The target is a DUF465 domain-containing protein from Alphaproteobacteria: MDEKSEQQARLAELKDQHRSLDDAIADMKAAPGDSLLEIQRLKKEKLSLRDGITRLEAILFPDIIA

The starting antibody Fv, numbered sequentially along each chain: VH: QVQLQQSGAEVKKPGSSVKVSCKASGGSLYRLAYSWVRQAPGQGLEWMGGIDLIRGTTNYAQKFQGRVTITADESTSTAYMELSSLRSEDTAVYYCAQQFPMLYRMVYWGKGTLVTVSS VL: SYVLTQPPSASGTPGQRVAISCSGSNSNGGKLLIHWYQQLPGAAPKLLIYSNRRRASGVPDRFSGSNSGTSASLAISRLQSEDEADYYCAAADISRDTLVFGGGTKVTVL

Predicted complex (target, then binder):
Amino acid sequence: MDEKSEQQARLAELKDQHRSLDDAIADMKAAPGDSLLEIQRLKKEKLSLRDGITRLEAILFPDIIA
Amino acid sequence: QVQLQQSGAEVKKPGSSVKVSCKASGGSLYRLAYSWVRQAPGQGLEWMGGIDLIRGTTNYAQKFQGRVTITADESTSTAYMELSSLRSEDTAVYYCAQQFPMLYRMVYWGKGTLVTVSS
Amino acid sequence: SYVLTQPPSASGTPGQRVAISCSGSNSNGGKLLIHWYQQLPGAAPKLLIYSNRRRASGVPDRFSGSNSGTSASLAISRLQSEDEADYYCAAADISRDTLVFGGGTKVTVL
Repeated sequence: MDEKSEQQARLAELKDQHRSLDDAIADMKAAPGDSLLEIQRLKKEKLSLRDGITRLEAILFPDIIA
Repeated sequence: QVQLQQSGAEVKKPGSSVKVSCKASGGSLYRLAYSWVRQAPGQGLEWMGGIDLIRGTTNYAQKFQGRVTITADESTSTAYMELSSLRSEDTAVYYCAQQFPMLYRMVYWGKGTLVTVSS
Repeated sequence: SYVLTQPPSASGTPGQRVAISCSGSNSNGGKLLIHWYQQLPGAAPKLLIYSNRRRASGVPDRFSGSNSGTSASLAISRLQSEDEADYYCAAADISRDTLVFGGGTKVTVL
């Protein structure tokens, strides 16, 4: 098992989690009640995942990242 | 697809401990987070706790706090659940499930490990 | 501790609609995200509905979910014999990073 294959799998996992956080934020906004704190927590995690995604993409695709 | 392979069935005496393993393979969803869920014979599902490998956190249901320890070995893609001070009421099938952190969306499940606690 | 209550059983004939409620034990259930799991006899649970209303991959559109805040519902339209299973709601508490299952509902197809 090589390092590039592991990093590609990890990138796919982070992207899937990022999409799932988007879905959760949308669903909490659509639900009745006050979810501001929960939405803030999900947005914070989404930003953290975006940073990880960007870092891995720079490693895996250095000529494509612009 | 992600596959979760759990360790085999165990028979334990009251007062002892059990450690169940859950090895992840395949797919792009490994190494995110794991939950442990148990089911006593004829009973419902009971969440015991989980581990989040992205955030480095572990959370337990209040009922199991102090008796359960959940760990993971990232180099082997294996999660572990250890339950101590076993009682007959702990006889159950123990499932591991791989989930998205914070959301508890458990997409991939192991087949379960039967733990029998008897004198 | 927070408790989710489901009816212990529900039934219908093929083609009918069955709905299963999932109610919280107190008004401080917080900001919960509801998931539903199907457990066929002898099998591990399977994710059916997540984030209140979203169907998991491969789940037919005759399964639907809703959450009104402190109460949630799973509906099975056009009931089929293979829908005979146990159904569990689960509440994810984002702020506390915990999960709790309901007691489960056995659906019988008559």

All structures and effects on binding described here are computational predictions, not measurements.

What happens if heavy-chain S28→Q is combined with light-chain R53→Y and R54→A? S28 grazes the target's A9 and E13, while both arginines form salt bridges to target D27, and R54 also to D23. The variant is expected to hurt binding, and it cannot be placed reliably on the target. Removing positive charge opposite those aspartates is a plausible cause, though no edit is tested alone.

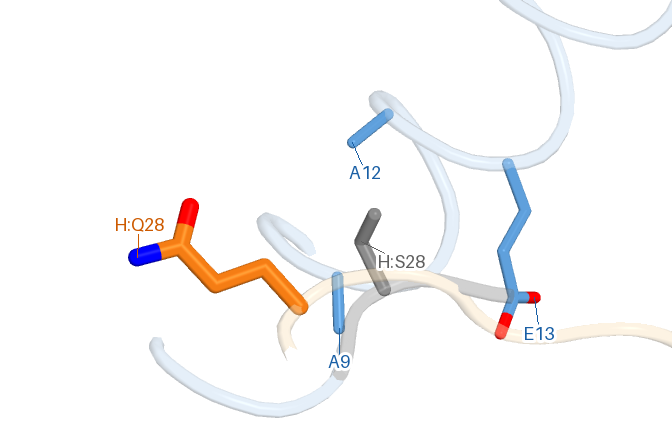
Heavy-chain S28→Q near target A9, A12 and E13, with the variant laid onto the earlier pose, the old side chain gray, the new one orange and target residues blue. Here and below, any dashes link polar atoms that lie close in one sampled model; the text goes by what most predictions agree on, which may be fewer bonds.

Can heavy-chain L103, which rests against target S20 and L21 from the CDR-H3 loop, accept L103→F? The result is a large predicted loss, with no dependable binding geometry. Both side chains are hydrophobic, so the likely problem is shape: a rigid ring may not fit against this part of the helix.

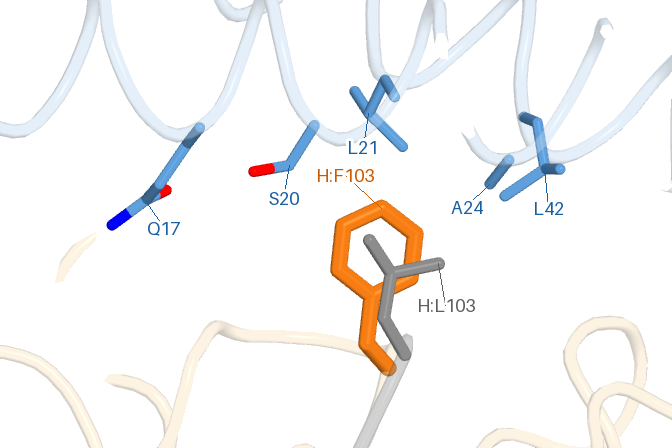
Heavy-chain L103→F with target Q17, S20, L21, A24 and L42.

How does the starting design respond to heavy-chain S28→Y and R105→S with light-chain R96→D? S28 lies lightly against target A9 and E13, R105 hydrogen-bonds to target S20, and R96 skims target R41. A loss is predicted. Y28 meets target R10 and makes a backbone hydrogen bond to E13, and light-chain D97 gains a salt bridge to R41, but neither S105 nor D96 holds a contact. The lost bond to S20 may contribute; evidently, new contacts do not guarantee a better prediction.

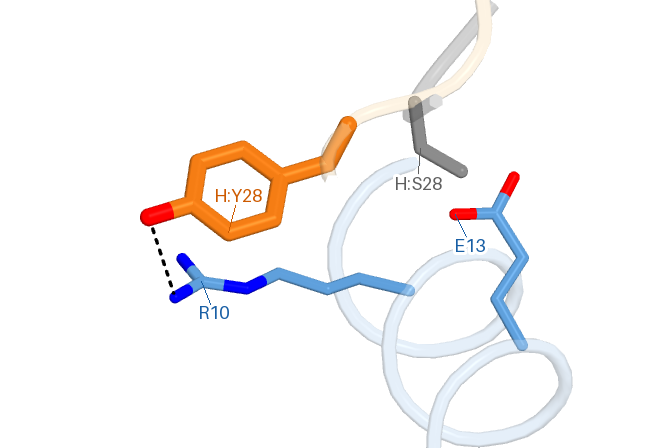
Heavy-chain S28→Y beside target R10 and E13, with the old binder laid onto the new pose.

What about heavy-chain R31→K and L103→M with light-chain R53→K? R31 brushes target E13, L103 sits on target S20 and L21, and R53 pairs with target D27. Together these edits are expected to hurt, and the model cannot settle on a complex. Every charge is preserved, so side-chain shape or hydrogen-bonding geometry probably matters at one or more of these sites.

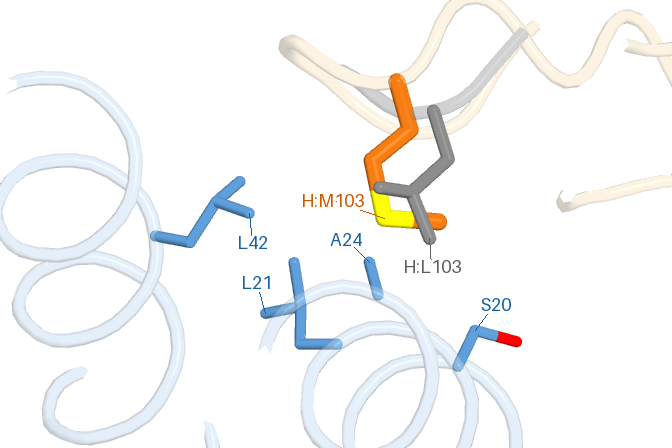
Heavy-chain L103→M with target S20, L21, A24 and L42.

Does it matter if two heavy-chain aromatics change, through Y30→F and F100→H? Y30 makes a backbone hydrogen bond to target E13, and F100 lies across target D16, Q17 and S20. Predicted binding is essentially unchanged, and the starting design is kept. F30 now leans on E13, while H100 contacts target L21. This suggests that neither the tyrosine hydroxyl nor a purely hydrophobic ring at 100 is essential.

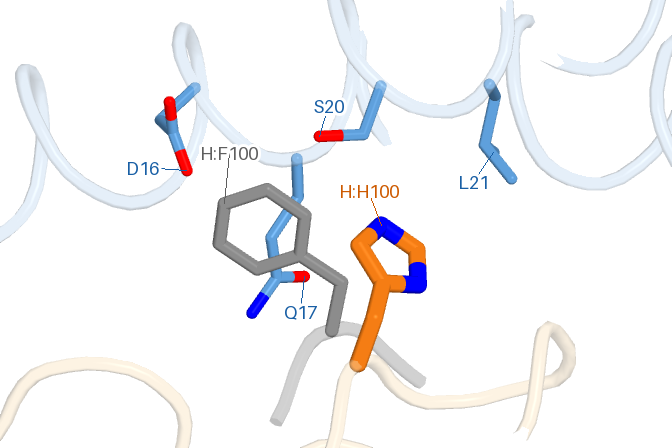
Heavy-chain F100→H with target D16, Q17, S20 and L21.

What follows from heavy-chain R31→Y with light-chain L33→I and R54→F? R31 is at the edge of target E13, L33 covers target A24 and M28, and R54 bridges to target D23 and D27. This is expected to hurt badly, and no trustworthy placement emerges. Aromatic rings cannot supply arginine's attraction to acidic residues, and isoleucine branches closer to the backbone than leucine; either difference could be responsible.

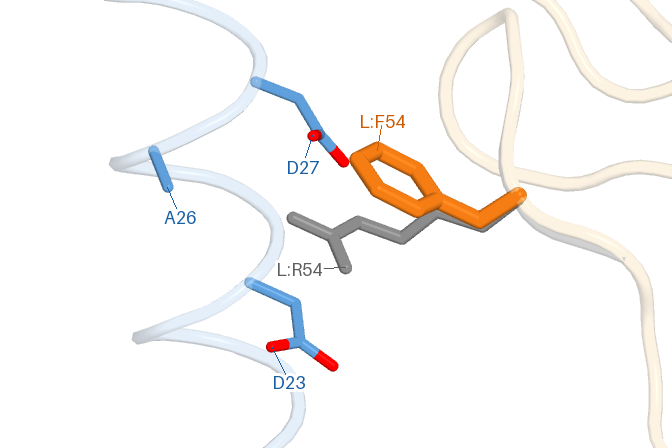
Light-chain R54→F near target D23, A26 and D27, with the variant laid onto the earlier pose.

How do heavy-chain R55→F and M106→F fare, given that R55 in CDR-H2 just reaches target E45 and M106 has no consistent target contact? They bring a predicted loss. F55 settles against target L49 and light-chain K31 picks up target G33, while F106 stays out of contact. Perhaps the charge near E45 is worth more than the new hydrophobic contact, or F106 disturbs CDR-H3 from within.

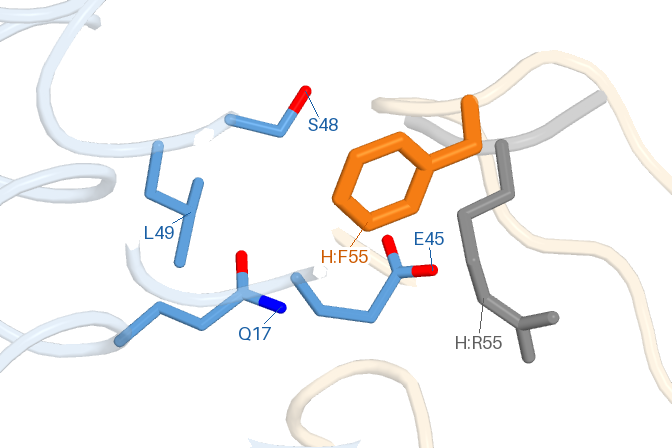
Heavy-chain R55→F with target Q17, E45, S48 and L49.

What if heavy-chain Y30→I joins light-chain S95→N? The backbone of Y30 hydrogen-bonds to target E13, while S95 in CDR-L3 touches target E38 and has a backbone hydrogen bond to R41. The pair is expected to help, and both edits enter the best design so far. N95 keeps the bond to R41 and adds one to E38, whereas I30 only brushes E13. Heavy-chain P101 gains contact with target Q17, although the salt bridges from light-chain R53 to D27 and R54 to D23 disappear. An amide donating to a glutamate is an appealing explanation, but the two edits are not separated.

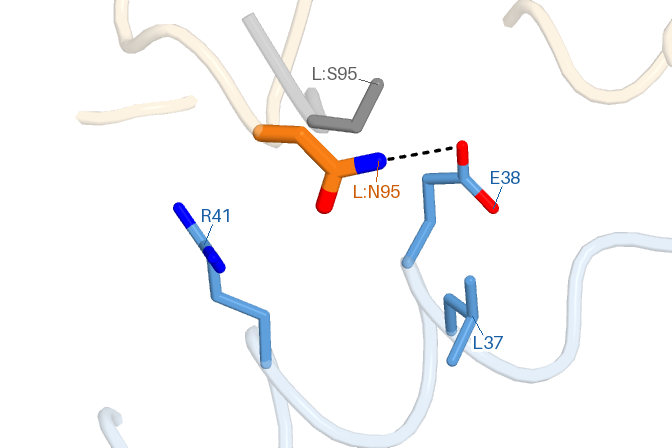
Light-chain S95→N with target L37, E38 and R41.

On this new background, what do light-chain K31→H and R54→Y do? K31 grazes target D34, and R54 lies against target D27 in a salt bridge. The prediction is a loss. H31 hydrogen-bonds to D27 and contacts target M28 and A31, and Y54 bonds to the backbone of target D23. Meanwhile, heavy-chain R55, P101 and L103 lose contact with target E45, Q17 and A24, respectively. Giving up positive charges on this acidic surface may cost more than the new bonds return.

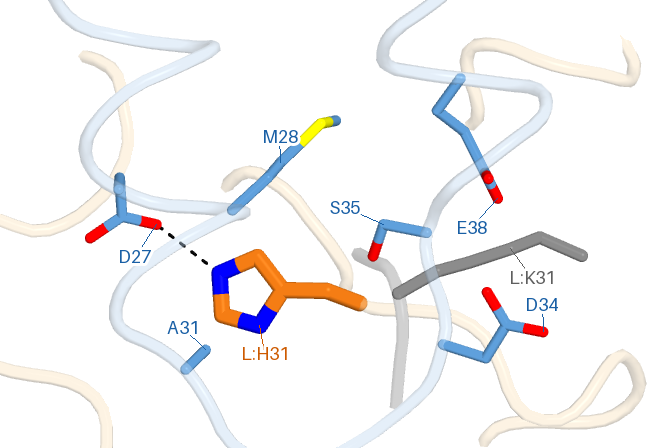
Light-chain K31→H with target D27, M28, A31, D34, S35 and E38.

Where do heavy-chain L32→E and light-chain R54→S lead? L32 lightly contacts target R10 and E13, and R54 holds its salt bridge to target D27. They are expected to hurt, and the antibody sits differently on the target. E32 finds no lasting partner, S54 hydrogen-bonds to target D23, and light-chain R53 takes up a bridge to D27. Repulsion between E32 and E13 could be involved, as could the missing arginine.

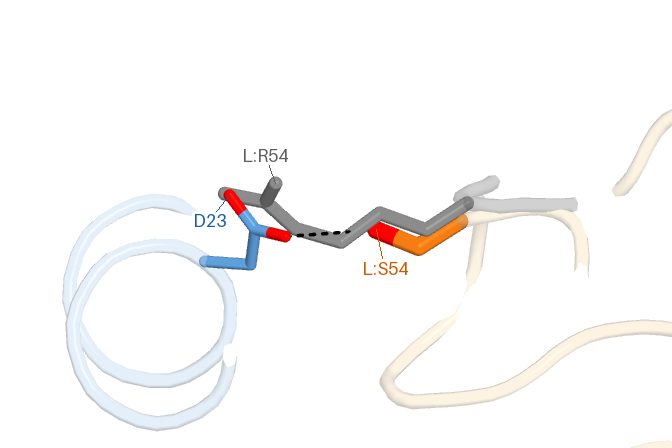
Light-chain R54→S beside target D23, with the old binder laid onto the new pose.

What is the effect of light-chain L33→F alone, at a CDR-L1 position that spans target A24, D27 and M28? The predicted loss is large. Of those partners F33 keeps only D27, the antibody moves, and heavy-chain R55 leaves target E45. The ring seems unable to occupy leucine's place against the hydrophobic A24 and M28.

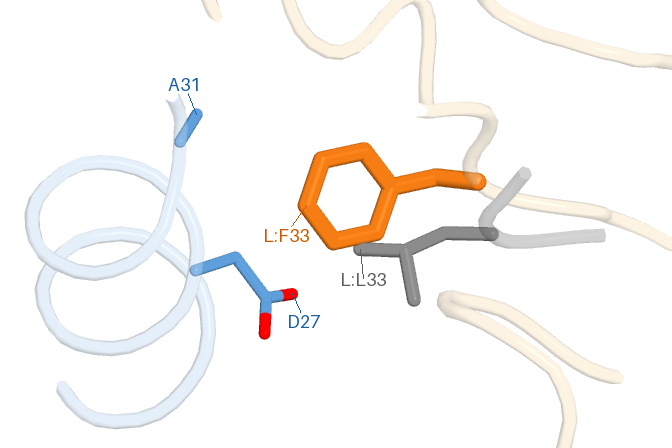
Light-chain L33→F near target D27 and A31, with the old binder laid onto the new pose.

Can light-chain I94→M stand in for an isoleucine nestled among target M28, E38, R41 and L42? This edit is expected to hurt. M94 still contacts E38 and L42 and makes a backbone hydrogen bond to R41, but it loses M28. The binding geometry changes, and neighbouring light-chain N95 gives up its own bond to R41. Isoleucine's compact, branched shape probably fills this site better than a flexible chain does.

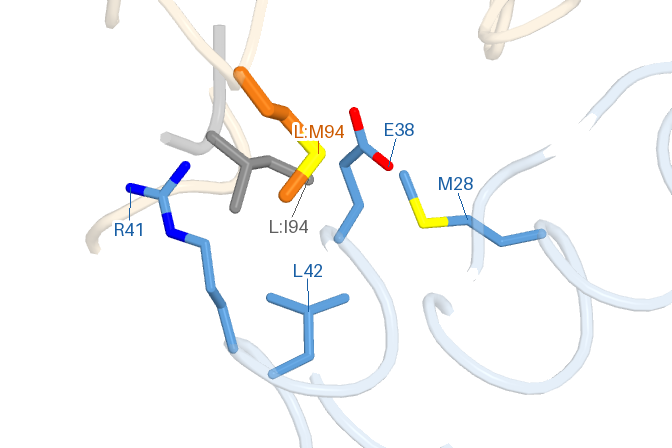
Light-chain I94→M with target M28, E38, R41 and L42.

What comes of heavy-chain M102→L and L103→M together with light-chain L33→I? On the target, M102 lies along R41, L42 and E45; L103 touches S20, L21, A24 and L42; and L33 covers A24, D27 and M28. A steep loss is predicted, and the complex becomes too uncertain to read. All the replacements are hydrophobic, which suggests that the centre of the interface depends on precise shape, without revealing which edit matters most.

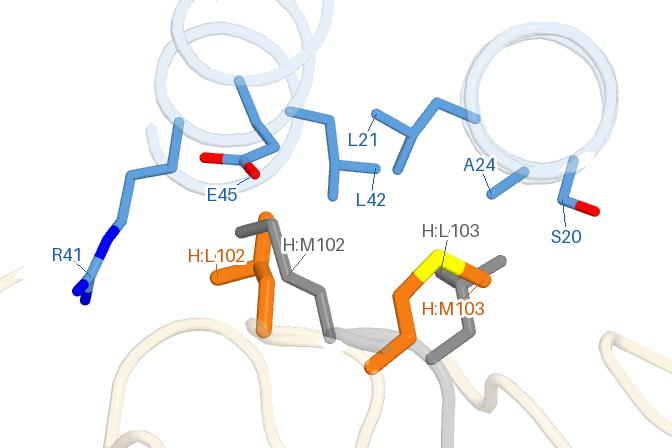
Heavy-chain L103→M and M102→L with target S20, L21, A24, R41, L42 and E45.

How about heavy-chain L53→F with light-chain S51→A and I94→V? L53 skims target R10, S51 hydrogen-bonds to target D27, and I94 fills the space by target M28, E38, R41 and L42. The combination is expected to hurt greatly, with no reliable arrangement of the partners. Alanine lacks the hydroxyl that suits D27, and valine offers less hydrophobic surface than isoleucine. Both are plausible costs, and F53 cannot be ruled out.

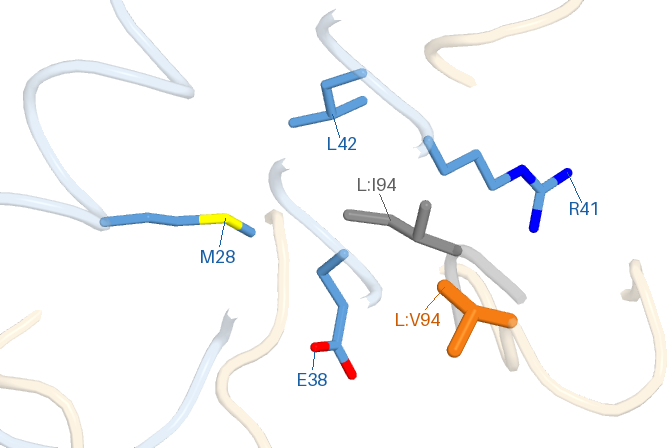
Light-chain I94→V with target M28, E38, R41 and L42.

What happens with heavy-chain F100→R and L103→I plus light-chain N52→H? F100 rests on target D16 and S20, L103 on target S20, L21, A24 and L42, and N52 just reaches target A31. This is a predicted gain, and all three edits pass into the best design so far. The new side chains touch the target only lightly: R100 at E13, D16, Q17 and S20, I103 at S20, L21 and A24, and H52 at D27 and A31. Elsewhere, heavy-chain P101 gains a backbone hydrogen bond to Q17 and light-chain R54 regains its bridge to D23, while heavy-chain R105 and light-chain L33 lose contacts. Positive charge near E13 and D16 may help, though the credit cannot be divided here.

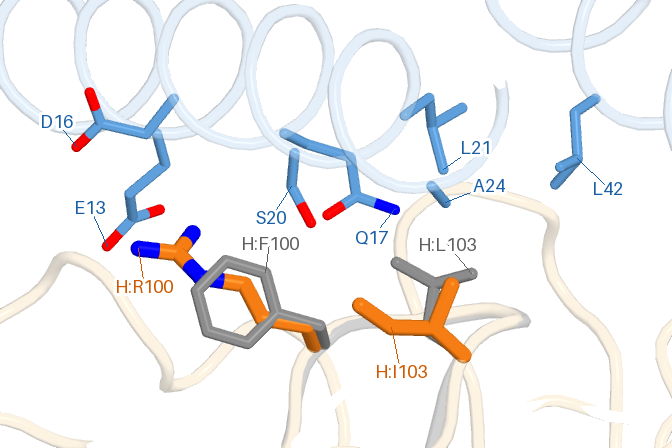
Heavy-chain L103→I and F100→R with target E13, D16, Q17, S20, L21, A24 and L42.

What do light-chain G30→R and L33→I make of this design? G30 sits loosely by target M28, P32 and S35, and L33 contacts target M28. The outcome is a predicted loss. Neither new residue maintains a target contact. Light-chain K31 trades target E38 for M28, A31 and P32, and the hydrogen bonds from light-chain S51 to D27 and N95 to R41 vanish. Replacing a flexible glycine may reshape CDR-L1, and isoleucine at 33 has again appeared in a less favoured variant.

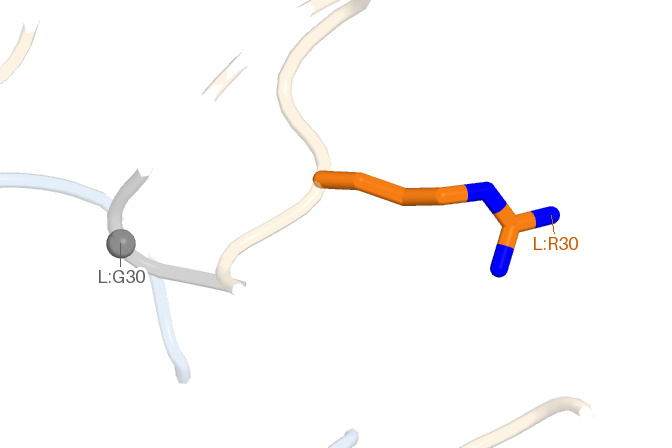
Light-chain G30→R, with the old binder laid onto the new pose and no target residue close enough to draw.

How does heavy-chain R100→L behave, when the arginine only brushes target E13, D16, Q17 and S20? It is expected to hurt severely. L100 still grazes D16, Q17 and S20, and light-chain I94 loses contact with target R41. These small changes hardly explain the size of the effect. Leucine probably suits this polar, acidic patch poorly, having neither arginine's charge nor the flat ring of the phenylalanine and histidine tolerated earlier.

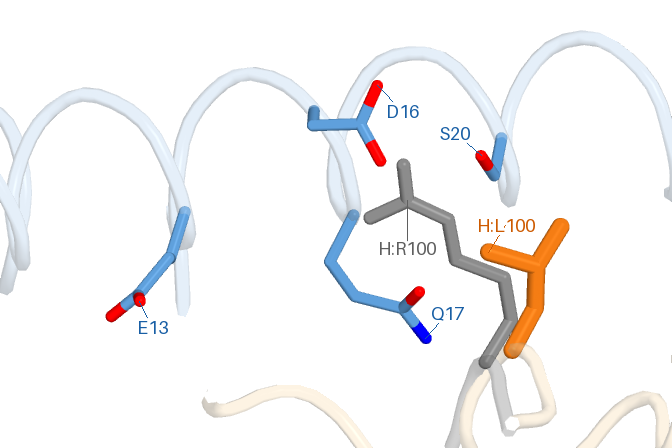
Heavy-chain R100→L with target E13, D16, Q17 and S20.

What does heavy-chain S28→T do, at a CDR-H1 position in slight contact with target E13? It is expected to help and is carried forward. T28 itself has no persistent target contact, but nearby heavy-chain R31 gains a salt bridge and a backbone hydrogen bond to E13. The benefit is probably indirect, with the small, branched threonine steadying the loop in a way that the larger glutamine and tyrosine may not.

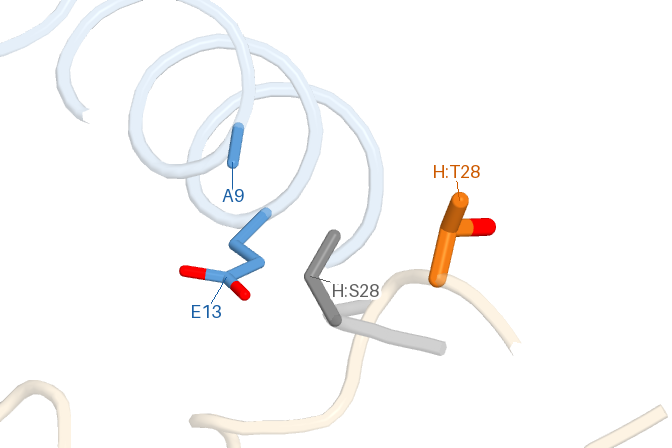
Heavy-chain S28→T with target A9 and E13.

That variant is the overall best, with a confidently modelled interface and a large predicted gain over the start. It carries heavy-chain S28→T, Y30→I, F100→R and L103→I, and light-chain N52→H and S95→N.

Its sequence is: VH: QVQLQQSGAEVKKPGSSVKVSCKASGGTLIRLAYSWVRQAPGQGLEWMGGIDLIRGTTNYAQKFQGRVTITADESTSTAYMELSSLRSEDTAVYYCAQQRPMIYRMVYWGKGTLVTVSS VL: SYVLTQPPSASGTPGQRVAISCSGSNSNGGKLLIHWYQQLPGAAPKLLIYSHRRRASGVPDRFSGSNSGTSASLAISRLQSEDEADYYCAAADINRDTLVFGGGTKVTVL

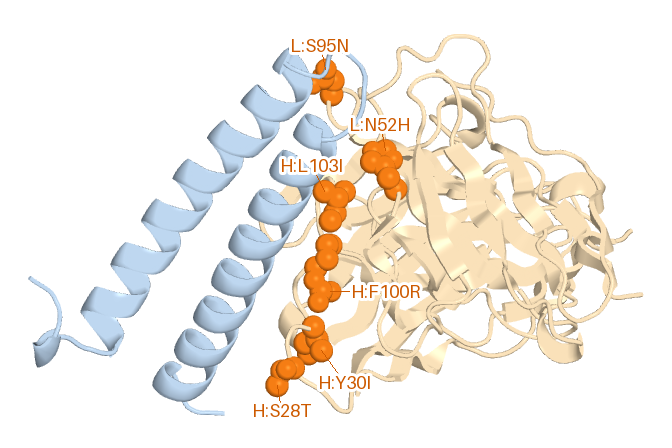
The whole final complex, with the target pale blue, the binder pale orange and side chains that differ from the start shown as orange spheres.

For this target, the predictions favour positive charges along the acidic helical face. Heavy-chain R31 pairs with target E6 and E13, heavy-chain R100 with D16, and light-chain R54 with D23 and D27, while heavy-chain framework residue E74 complements target R10. The evidence is most direct for R100, since R31 and R54 change only alongside other edits.

They also favour well-fitted, non-aromatic hydrophobic side chains at the centre: light-chain L33 on target M28, light-chain I94 among M28, E38, R41 and L42, heavy-chain M102 along R41, L42 and E45, and leucine or isoleucine at heavy-chain 103. Around these, small polar residues suit the target's carboxylates, with light-chain S51 bonding to D27 and N95 to E38. Threonine at heavy-chain 28 appears to support the loop that meets E13.

The clearest things to avoid, judging by single-edit predictions, are phenylalanine at heavy-chain 103 or light-chain 33, leucine at heavy-chain 100 and methionine at light-chain 94. Combined edits also argue against removing the charge at light-chain 54 or placing isoleucine at light-chain 33.